A tyrosine at the end of a helix marked this site, offering its side chain and backbone to the heavy chain of an antibody Fv. It belonged to the target, an AraC family transcriptional regulator from Streptomyces, possibly just one domain of it.

Target sequence: MPWPWLEQWVISERLEAACRLLTSPQHAGLPVSAVAARCGFTSPSHFTRRFRATYGVTPREWRRHRTGEASRAVPEDRP

Starting antibody: VH: EVKLVESGGGLVKPGGSLKLSCAASGFTISKYVMSWVRQTPEKRLEWVATISKPGGYTYSLDSVKGRFTFFRDNARNTLYLQMSSLRSEDTAMYFCSRRNYESDDIYWGQGTLVTVSS VL: DVLMTQTPLSLPVGLGDQASISCRSSQSLVDEQGDIALEWYLQKPGQSPKLLIYKGSNRFSGVPDRFSGSGSGTDFTLKISRVEAEDLGVYYCFQYITLPFTFGGGTKLEIK

Backbone model:
Amino acid sequence: MPWPWLEQWVISERLEAACRLLTSPQHAGLPVSAVAARCGFTSPSHFTRRFRATYGVTPREWRRHRTGEASRAVPEDRP
Amino acid sequence: EVKLVESGGGLVKPGGSLKLSCAASGFTISKYVMSWVRQTPEKRLEWVATISKPGGYTYSLDSVKGRFTFFRDNARNTLYLQMSSLRSEDTAMYFCSRRNYESDDIYWGQGTLVTVSS
Amino acid sequence: DVLMTQTPLSLPVGLGDQASISCRSSQSLVDEQGDIALEWYLQKPGQSPKLLIYKGSNRFSGVPDRFSGSGSGTDFTLKISRVEAEDLGVYYCFQYITLPFTFGGGTKLEIK
């Protein structure tokens, strides 16, 4: 019996790894489809849908921007 | 029923600050990509920002970077927009929205009015 | 930035007429999946915008079949086959392929 929260956790871990790989200078030439495969996605289109649903932009747009917007956490304290 | 309710708008002088709230009900805010969109007095719609599911990634207009801060409070199921150094150009109705790219649904709040008057 | 050009800015029609609204983007809106990242919204006075069409041509739930979207990677059309009074308002196209995400300038549909 699959555990739905475990599957979601595995997918989220793969997507986080993809974020790091997409923005790594050492991997700037790596196609989005190759990033998907290295992060354990068998379908580039499934990867892109899940990535967009999580991060709000496509993997291609994520890489292209390479901004300080990739900073980590929402501040706990409010202004 | 899914609802988004914005609040915190008001009249402020240029250079002032406001904090907008977007209170969500009927869903868990941390499970969705959230956005802010504003509508100017000329009725132009402008996307302002998108906040990723993990809450650590925010994309915004260049014109608001350094002035607007976006964050979530998952315990209160509320999205916040802290505005500072407000300009007359920031005068608009501010909407928050929830988008699910997998199901293609989208929900908007009713908006909250921000007026920056010199 | 992706420029979204809507024409016409104002579209007077008679009830029961067909209406056609154009949206042109300065670059392709086809994403990595081959989907069109283009939406159409209607905003009635005093209301927030409401989704009509997603992915260029798909009607959102509850949208009447008199609304249809079509188009290619840069040229898009929203058609209303028989305009009804509740269709009046401002129509916006929206792209979400490239940051910053952008709306068209709007087309006001009004009774002549």

All structures and outcomes here were computed with a structural model and remain unverified by measurement. Numbering is sequential along each chain. Antibody residues are labelled heavy or light, and unlabelled residues belong to the target.

At the start, CDR-H2 gathered around that tyrosine, Tyr55, while CDR-H3 lay over Arg52 and Ala53. CDR-L1 brought acidic side chains to Arg52 and Arg60, and CDR-L3 met Val57, Glu61 and His65.

## Mutant 1

Heavy Tyr59, which hydrogen-bonded to the Tyr55 backbone and rested against Val57 and Trp62, became Trp. With the starting design as the baseline, predicted affinity stayed level, so the change was dropped. The indole preserved those contacts, suggesting that either aromatic could serve, although the pose shifted and heavy Pro54 left Thr54 and Tyr55.

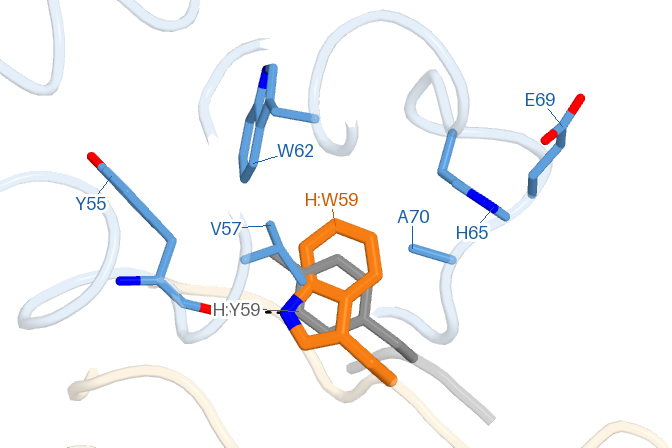
Heavy Tyr59 (gray) to Trp (orange), with target residues including Tyr55, Val57 and Trp62 in blue. These views use one predicted model apiece and draw its polar contacts as dashes; a bond that most other predictions lack is treated as absent in the text.

## Mutant 2

Heavy Asn100 to Thr came with light Gln33 to Asn. The former had no lasting target contact, while the glutamine, in CDR-L1, touched Thr48 and hydrogen-bonded to Arg49. This variant gave a predicted affinity gain and became the running best.

Light Asn33 lay against Ser45 and Thr48 and bonded to the Ser45 backbone, while heavy Thr100 remained uninvolved. The shorter amide may have fitted this helix better, but neither change was tested alone.

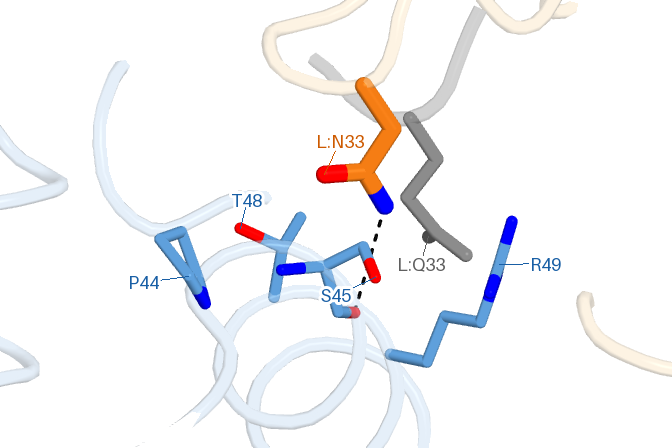
Light Gln33 to Asn, with target Ser45, Thr48 and Arg49.

## Mutant 3

Heavy Thr100, without a steady partner, became Val, and light Ala37, which grazed Arg52, became Ile. I read the prediction as a loss for binding, and both were discarded. Neither new side chain engaged the target any further, so their contacts did not explain the loss.

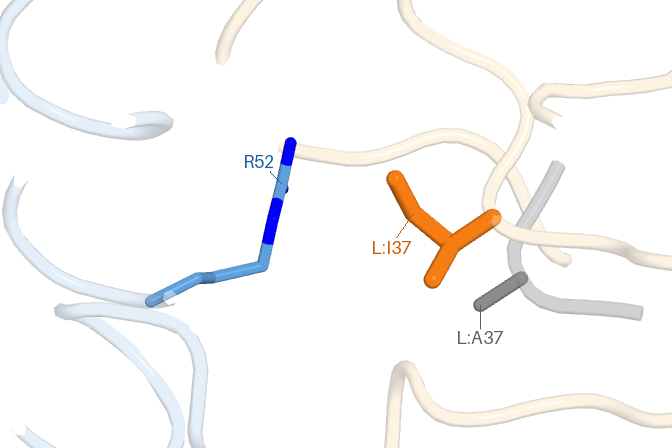
Light Ala37 to Ile, with target Arg52.

## Mutant 4

Heavy Lys53 to Ala was paired with light Ile97 to Asp. The lysine touched Thr54 and shared a backbone hydrogen bond with it; the isoleucine, in CDR-L3, only brushed Arg52, Thr58 and Glu61. Together the changes favored binding in the model and were carried forward.

Heavy Ala53 kept the backbone bond, which needs no long side chain. Light Asp97 formed a salt bridge with Arg60, as did light Glu32. Better charge matching was a plausible contributor, though its share was not isolated.

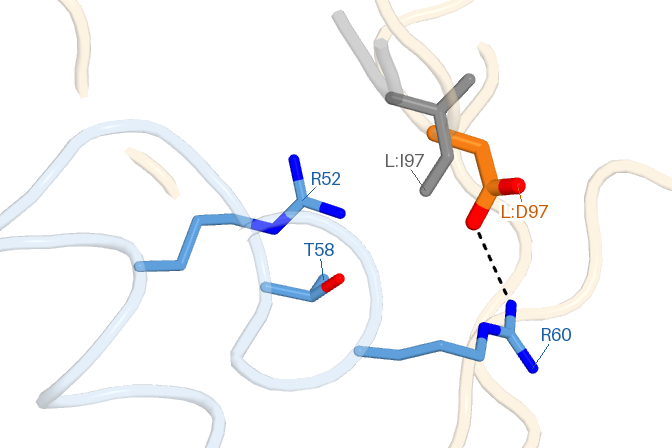
Light Ile97 to Asp, with target Arg52, Thr58 and Arg60.

## Mutant 5

Heavy Glu102 in CDR-H3, by now salt-bridged to Arg49, became Asp. Against the running best, predicted affinity remained at baseline, and Glu stayed. The shorter acid still touched Arg49 but lost the bridge, which suggested that this pairing contributed little.

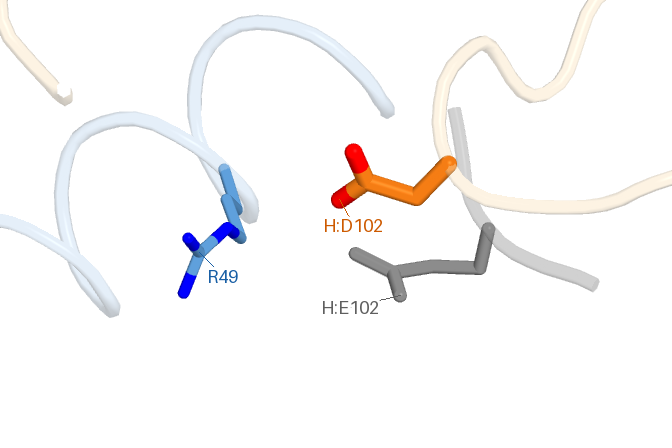
Heavy Glu102 to Asp, with target Arg49.

## Mutant 6

Heavy Ser52, which lay against Tyr55, became Glu, and light Lys55, near the similarly charged Arg49, became Leu. The result was parity in predicted affinity, and neither was kept.

Heavy Glu52 added a hydrogen bond to Trp62 and a salt bridge to Arg66, and the leucine removed the like-charge approach. However, the pose moved, heavy Tyr57 left Tyr55 and Trp62, and heavy Tyr59 lost its bond to the Tyr55 backbone. The gains and losses may have cancelled.

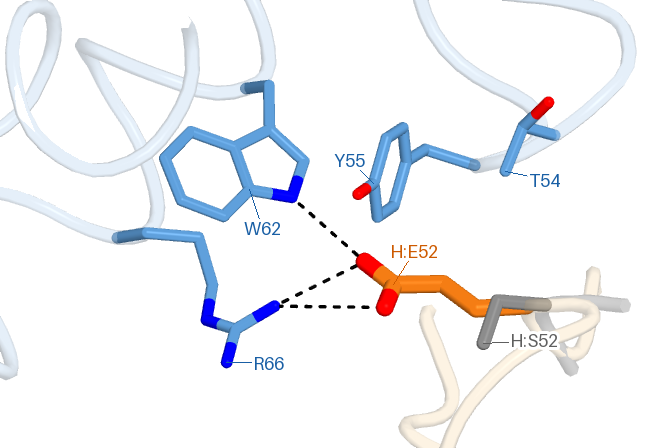
Heavy Ser52 to Glu, with target Tyr55, Trp62 and Arg66.

## Mutant 7

Heavy Tyr57, in contact with Tyr55 and Trp62, became Phe, and light Asp97, the partner of Arg60, became Gly. To my eye this was a non-event for predicted binding, and the running best stood. Phenylalanine retained the aromatic contacts, while glycine gave up the salt bridge. That cautioned against crediting the fourth mutant's gain to light Asp97 alone.

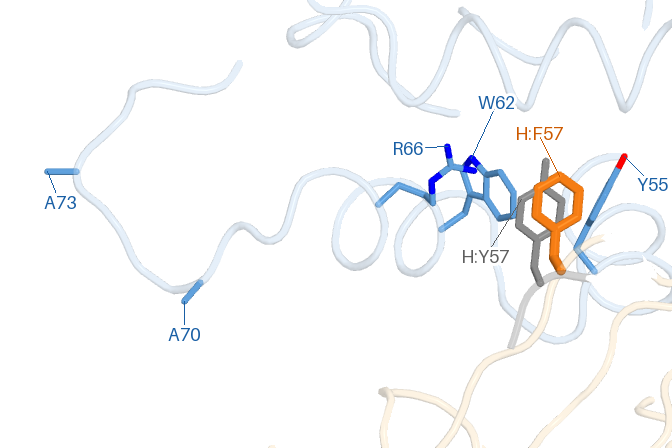
Heavy Tyr57 to Phe, with target Tyr55 and Trp62.

## Mutant 8

Heavy Ala53 to Lys and light Asn33 to Gln restored starting residues at positions bonded to the backbones of Thr54 and Ser45, respectively. The pair disfavored modelled binding and was dropped.

Both bonds survived, and the longer side chains added contact with Thr54 and Pro44. Yet light Val30 lost its backbone bond to Arg60, and light Glu32 let go of Thr48 and Thr58. The extra length may have unsettled CDR-L1.

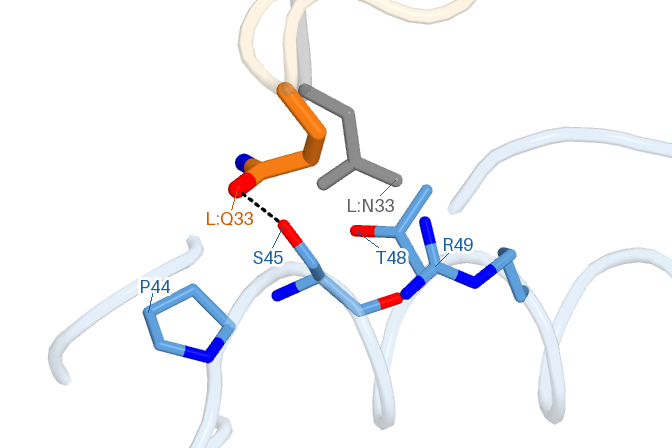
Light Asn33 to Gln, with target Pro44, Ser45 and Thr48.

## Mutant 9

Heavy Gly56, which had no steady contact, became Tyr, and heavy Tyr59, which touched Val57 and bonded to the Tyr55 backbone, became Val. Computed affinity held at about the level of the running best, which was retained. Heavy Tyr56 hydrogen-bonded to Tyr55 and reached Arg78, while the valine met only His65. One ring may have compensated for removal of the other.

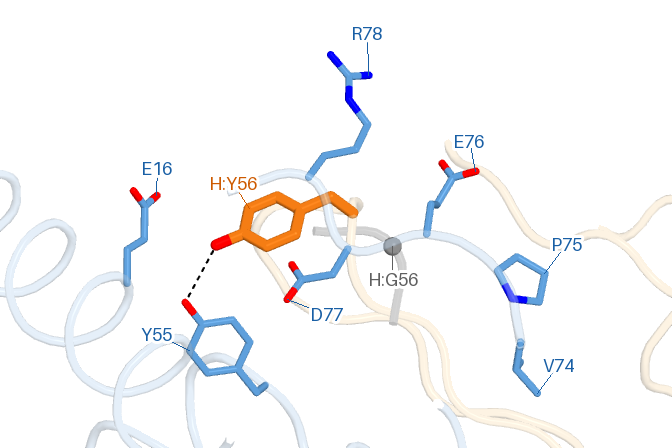
Heavy Gly56 to Tyr, with target Glu16, Tyr55 and Arg78.

## Mutant 10

Heavy Gly55 to Ala accompanied light Phe101 to Met. The glycine had skimmed Pro75, and the phenylalanine Gly56 and Val57. This variant produced a predicted affinity loss and was set aside.

The alanine found no steady partner, the methionine only grazed Gly56, and contacts with Thr48, Thr54 and Arg60 disappeared elsewhere. The original residues may have supported loop shape, since their own contacts explained little.

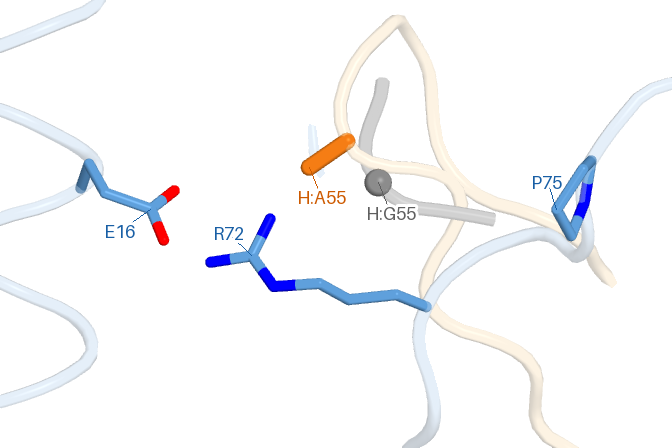
Heavy Gly55 to Ala, with target Glu16, Arg72 and Pro75.

## Mutant 11

Heavy Tyr101, which leaned on Arg52, became Phe. I saw no real difference in predicted binding, and Tyr remained. The new ring still met Arg52 and also touched Gly56, so the hydroxyl appeared dispensable.

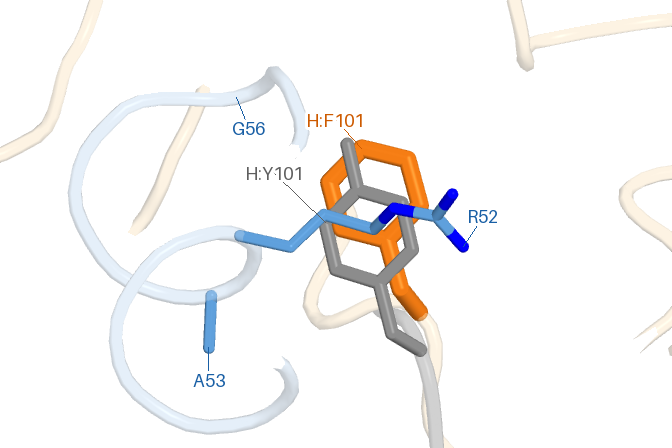
Heavy Tyr101 to Phe, with target Arg52, Ala53 and Gly56.

## Mutant 12

Heavy Val33 in CDR-H1, seated against Thr54 and Gly56, became Ser. This change was predicted to disfavor binding and was not kept.

Serine hydrogen-bonded to the backbones of Arg52 and Ala53, but the pose shifted. Heavy Tyr57 and heavy Tyr101 left Tyr55 and Arg52, respectively, and heavy Arg99 approached the like-charged Arg52. The new bonds probably could not repay the disturbed packing.

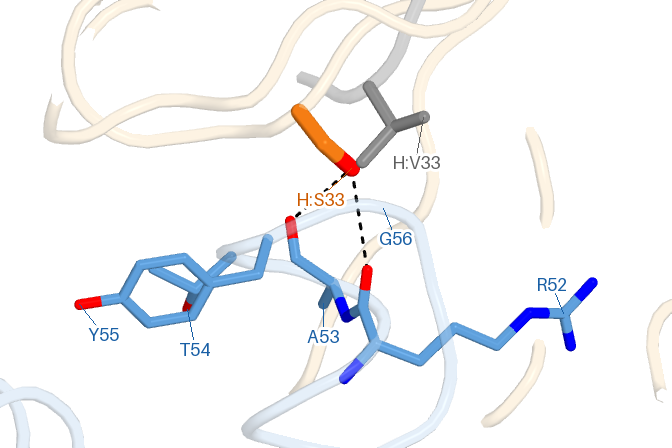
Heavy Val33 to Ser, with target Arg52 through Gly56.

## Mutant 13

Heavy Gly56 in CDR-H2, still lacking a steady partner, became Asn. With the running best as the baseline, this raised predicted affinity, and it was carried forward.

The amide hydrogen-bonded to Glu16, as did neighboring heavy Tyr57. Heavy Asp62 also gained a salt bridge with Arg72, and light Thr98 met Glu61. A short hydrogen-bond donor apparently suited the carboxylate of Glu16, extending the interface to another helix.

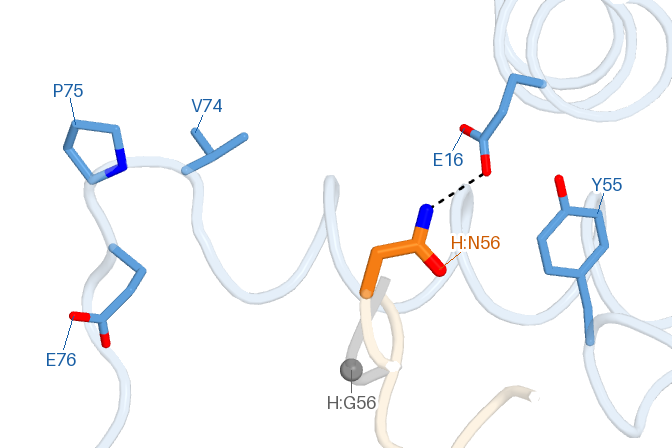
Heavy Gly56 to Asn, with target Glu16 and Tyr55.

## Mutant 14

Heavy Val33 to Pro was combined with heavy Tyr59 to Ser. The valine covered Thr54 through Gly56; the tyrosine bonded to the Tyr55 backbone and touched Val57, Trp62 and His65. The outcome was a predicted affinity loss, and both were dropped.

Proline met Ala53 and Gly56, serine scarcely reached Val57, and heavy Tyr57 lost Glu16 and Tyr55. Reduced packing was a likely cause, though either change could have been responsible.

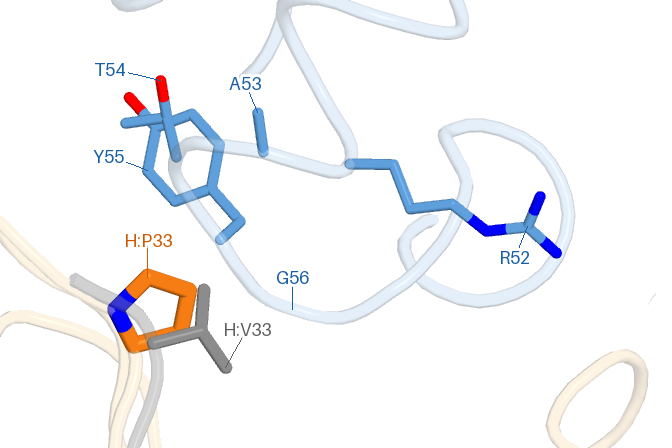
Heavy Val33 to Pro, with the old binder laid onto the new pose beside target Arg52 through Gly56.

## Mutant 15

Light Ala37 in CDR-L1, only just in contact with Arg52, became Tyr. The way I saw it, this was a large loss for predicted binding, and Ala stayed. The ring reached Thr48 and Thr58, but the pose moved and both heavy Asn56 and heavy Tyr57 lost Glu16. There was probably too little room, consistent with the earlier loss involving Ile here.

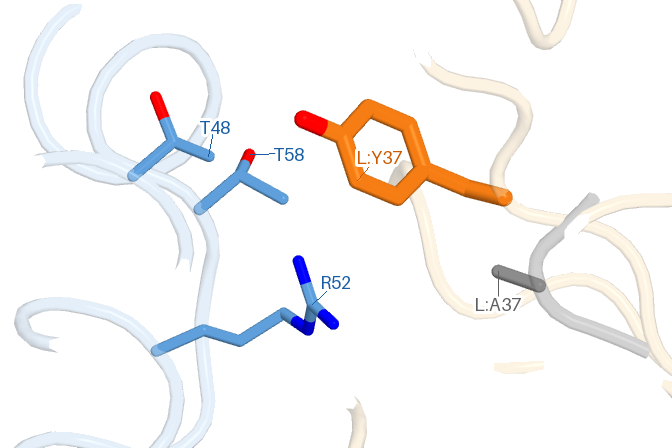
Light Ala37 to Tyr, with target Thr48, Arg52 and Thr58.

## Mutant 16

Light Asn33, bonded to the Ser45 backbone, became Lys, and light Leu99, nestled against Val57, Glu61 and His65, became Ser. These changes strongly disfavored binding in the model and were rejected.

Lysine lost that bond and put positive charge near Arg49. Serine hydrogen-bonded to Glu61, Arg64 and His65 but surrendered the leucine's packing, and the pose shifted. Repulsion and lost hydrophobic burial may both have contributed.

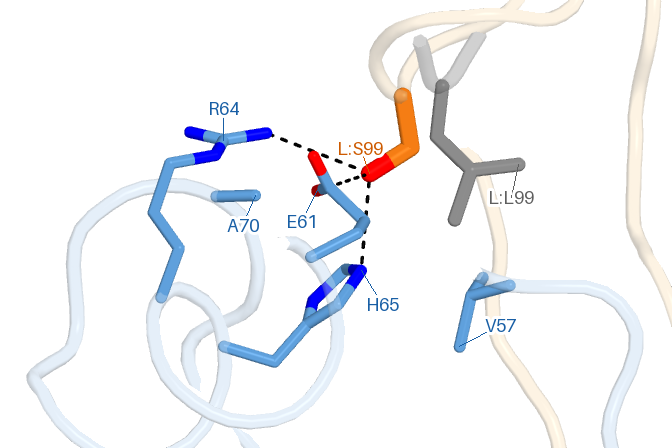
Light Leu99 to Ser, with target Val57, Glu61, Arg64 and His65.

## Mutant 17

Heavy Pro54, lying against Thr54 and Tyr55, became His, and light Tyr96, lying against Arg52, became Glu. Relative to the running best, the pair lowered predicted affinity and was discarded.

Histidine merely brushed Ser12 and Thr54, and the CDR-H2 bonds to Glu16 vanished. Light Glu96 formed a salt bridge with Arg52, but this apparently could not offset losing the proline's fit, the aromatic contact, or both.

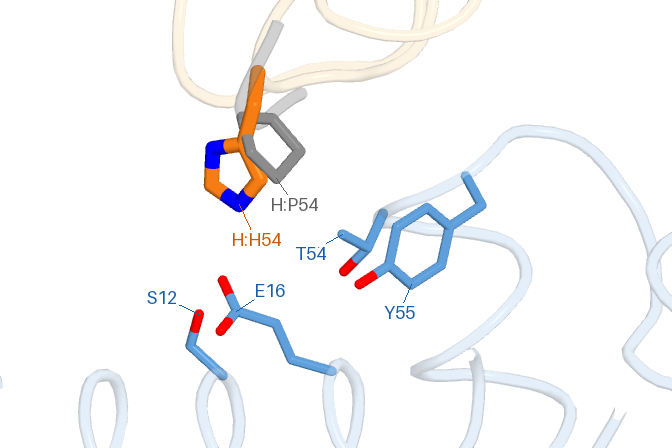
Heavy Pro54 to His, with target Ser12, Glu16, Thr54 and Tyr55.

## The resulting design

The thirteenth mutant was the overall best, predicted to bind far better than the start. It carried heavy Lys53 to Ala, heavy Gly56 to Asn, heavy Asn100 to Thr, light Gln33 to Asn and light Ile97 to Asp. Its modelled interface was confident.

Final sequence: VH: EVKLVESGGGLVKPGGSLKLSCAASGFTISKYVMSWVRQTPEKRLEWVATISAPGNYTYSLDSVKGRFTFFRDNARNTLYLQMSSLRSEDTAMYFCSRRTYESDDIYWGQGTLVTVSS VL: DVLMTQTPLSLPVGLGDQASISCRSSQSLVDENGDIALEWYLQKPGQSPKLLIYKGSNRFSGVPDRFSGSGSGTDFTLKISRVEAEDLGVYYCFQYDTLPFTFGGGTKLEIK

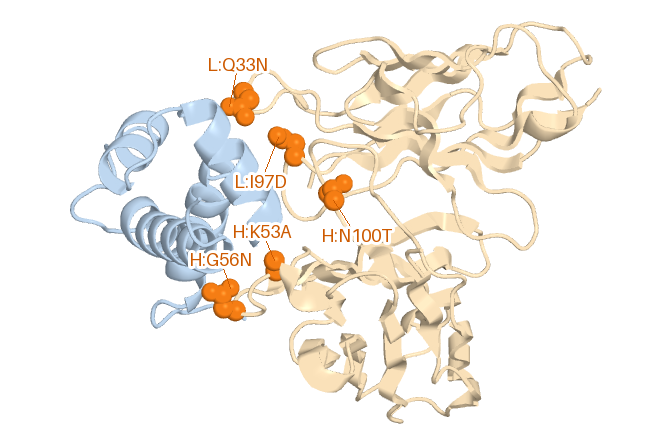
The final complex, with the target pale blue, the antibody pale orange and the changed side chains as orange spheres.

## What the predictions favored

The predictions favored close packing over Thr54 through Val57 and nearby Trp62 and His65. Nonpolar heavy Val33, heavy Pro54 and light Leu99 supplied it, alongside the rings of heavy Tyr57 and heavy Tyr59. Heavy Tyr101 and light Tyr96 covered Arg52. The aromatic swaps tried were tolerated without predicted benefit.

At the edges, the model preferred short amides: heavy Asn56 for Glu16, the only gain isolated to one change, and light Asn33 for the Ser45 backbone. Acids at light positions 31, 32, 35 and 97 and heavy position 102 complemented Arg49, Arg52 and Arg60, although individual salt bridges sometimes seemed expendable.

The predictions argued against bulk at light position 37 and, less certainly because those changes came in pairs, against positive charge at light position 33 or replacing heavy Gly55 or light Phe101. They also disfavored trading central packing for polar contacts, since mutants that did so gained hydrogen bonds or salt bridges yet lost predicted affinity.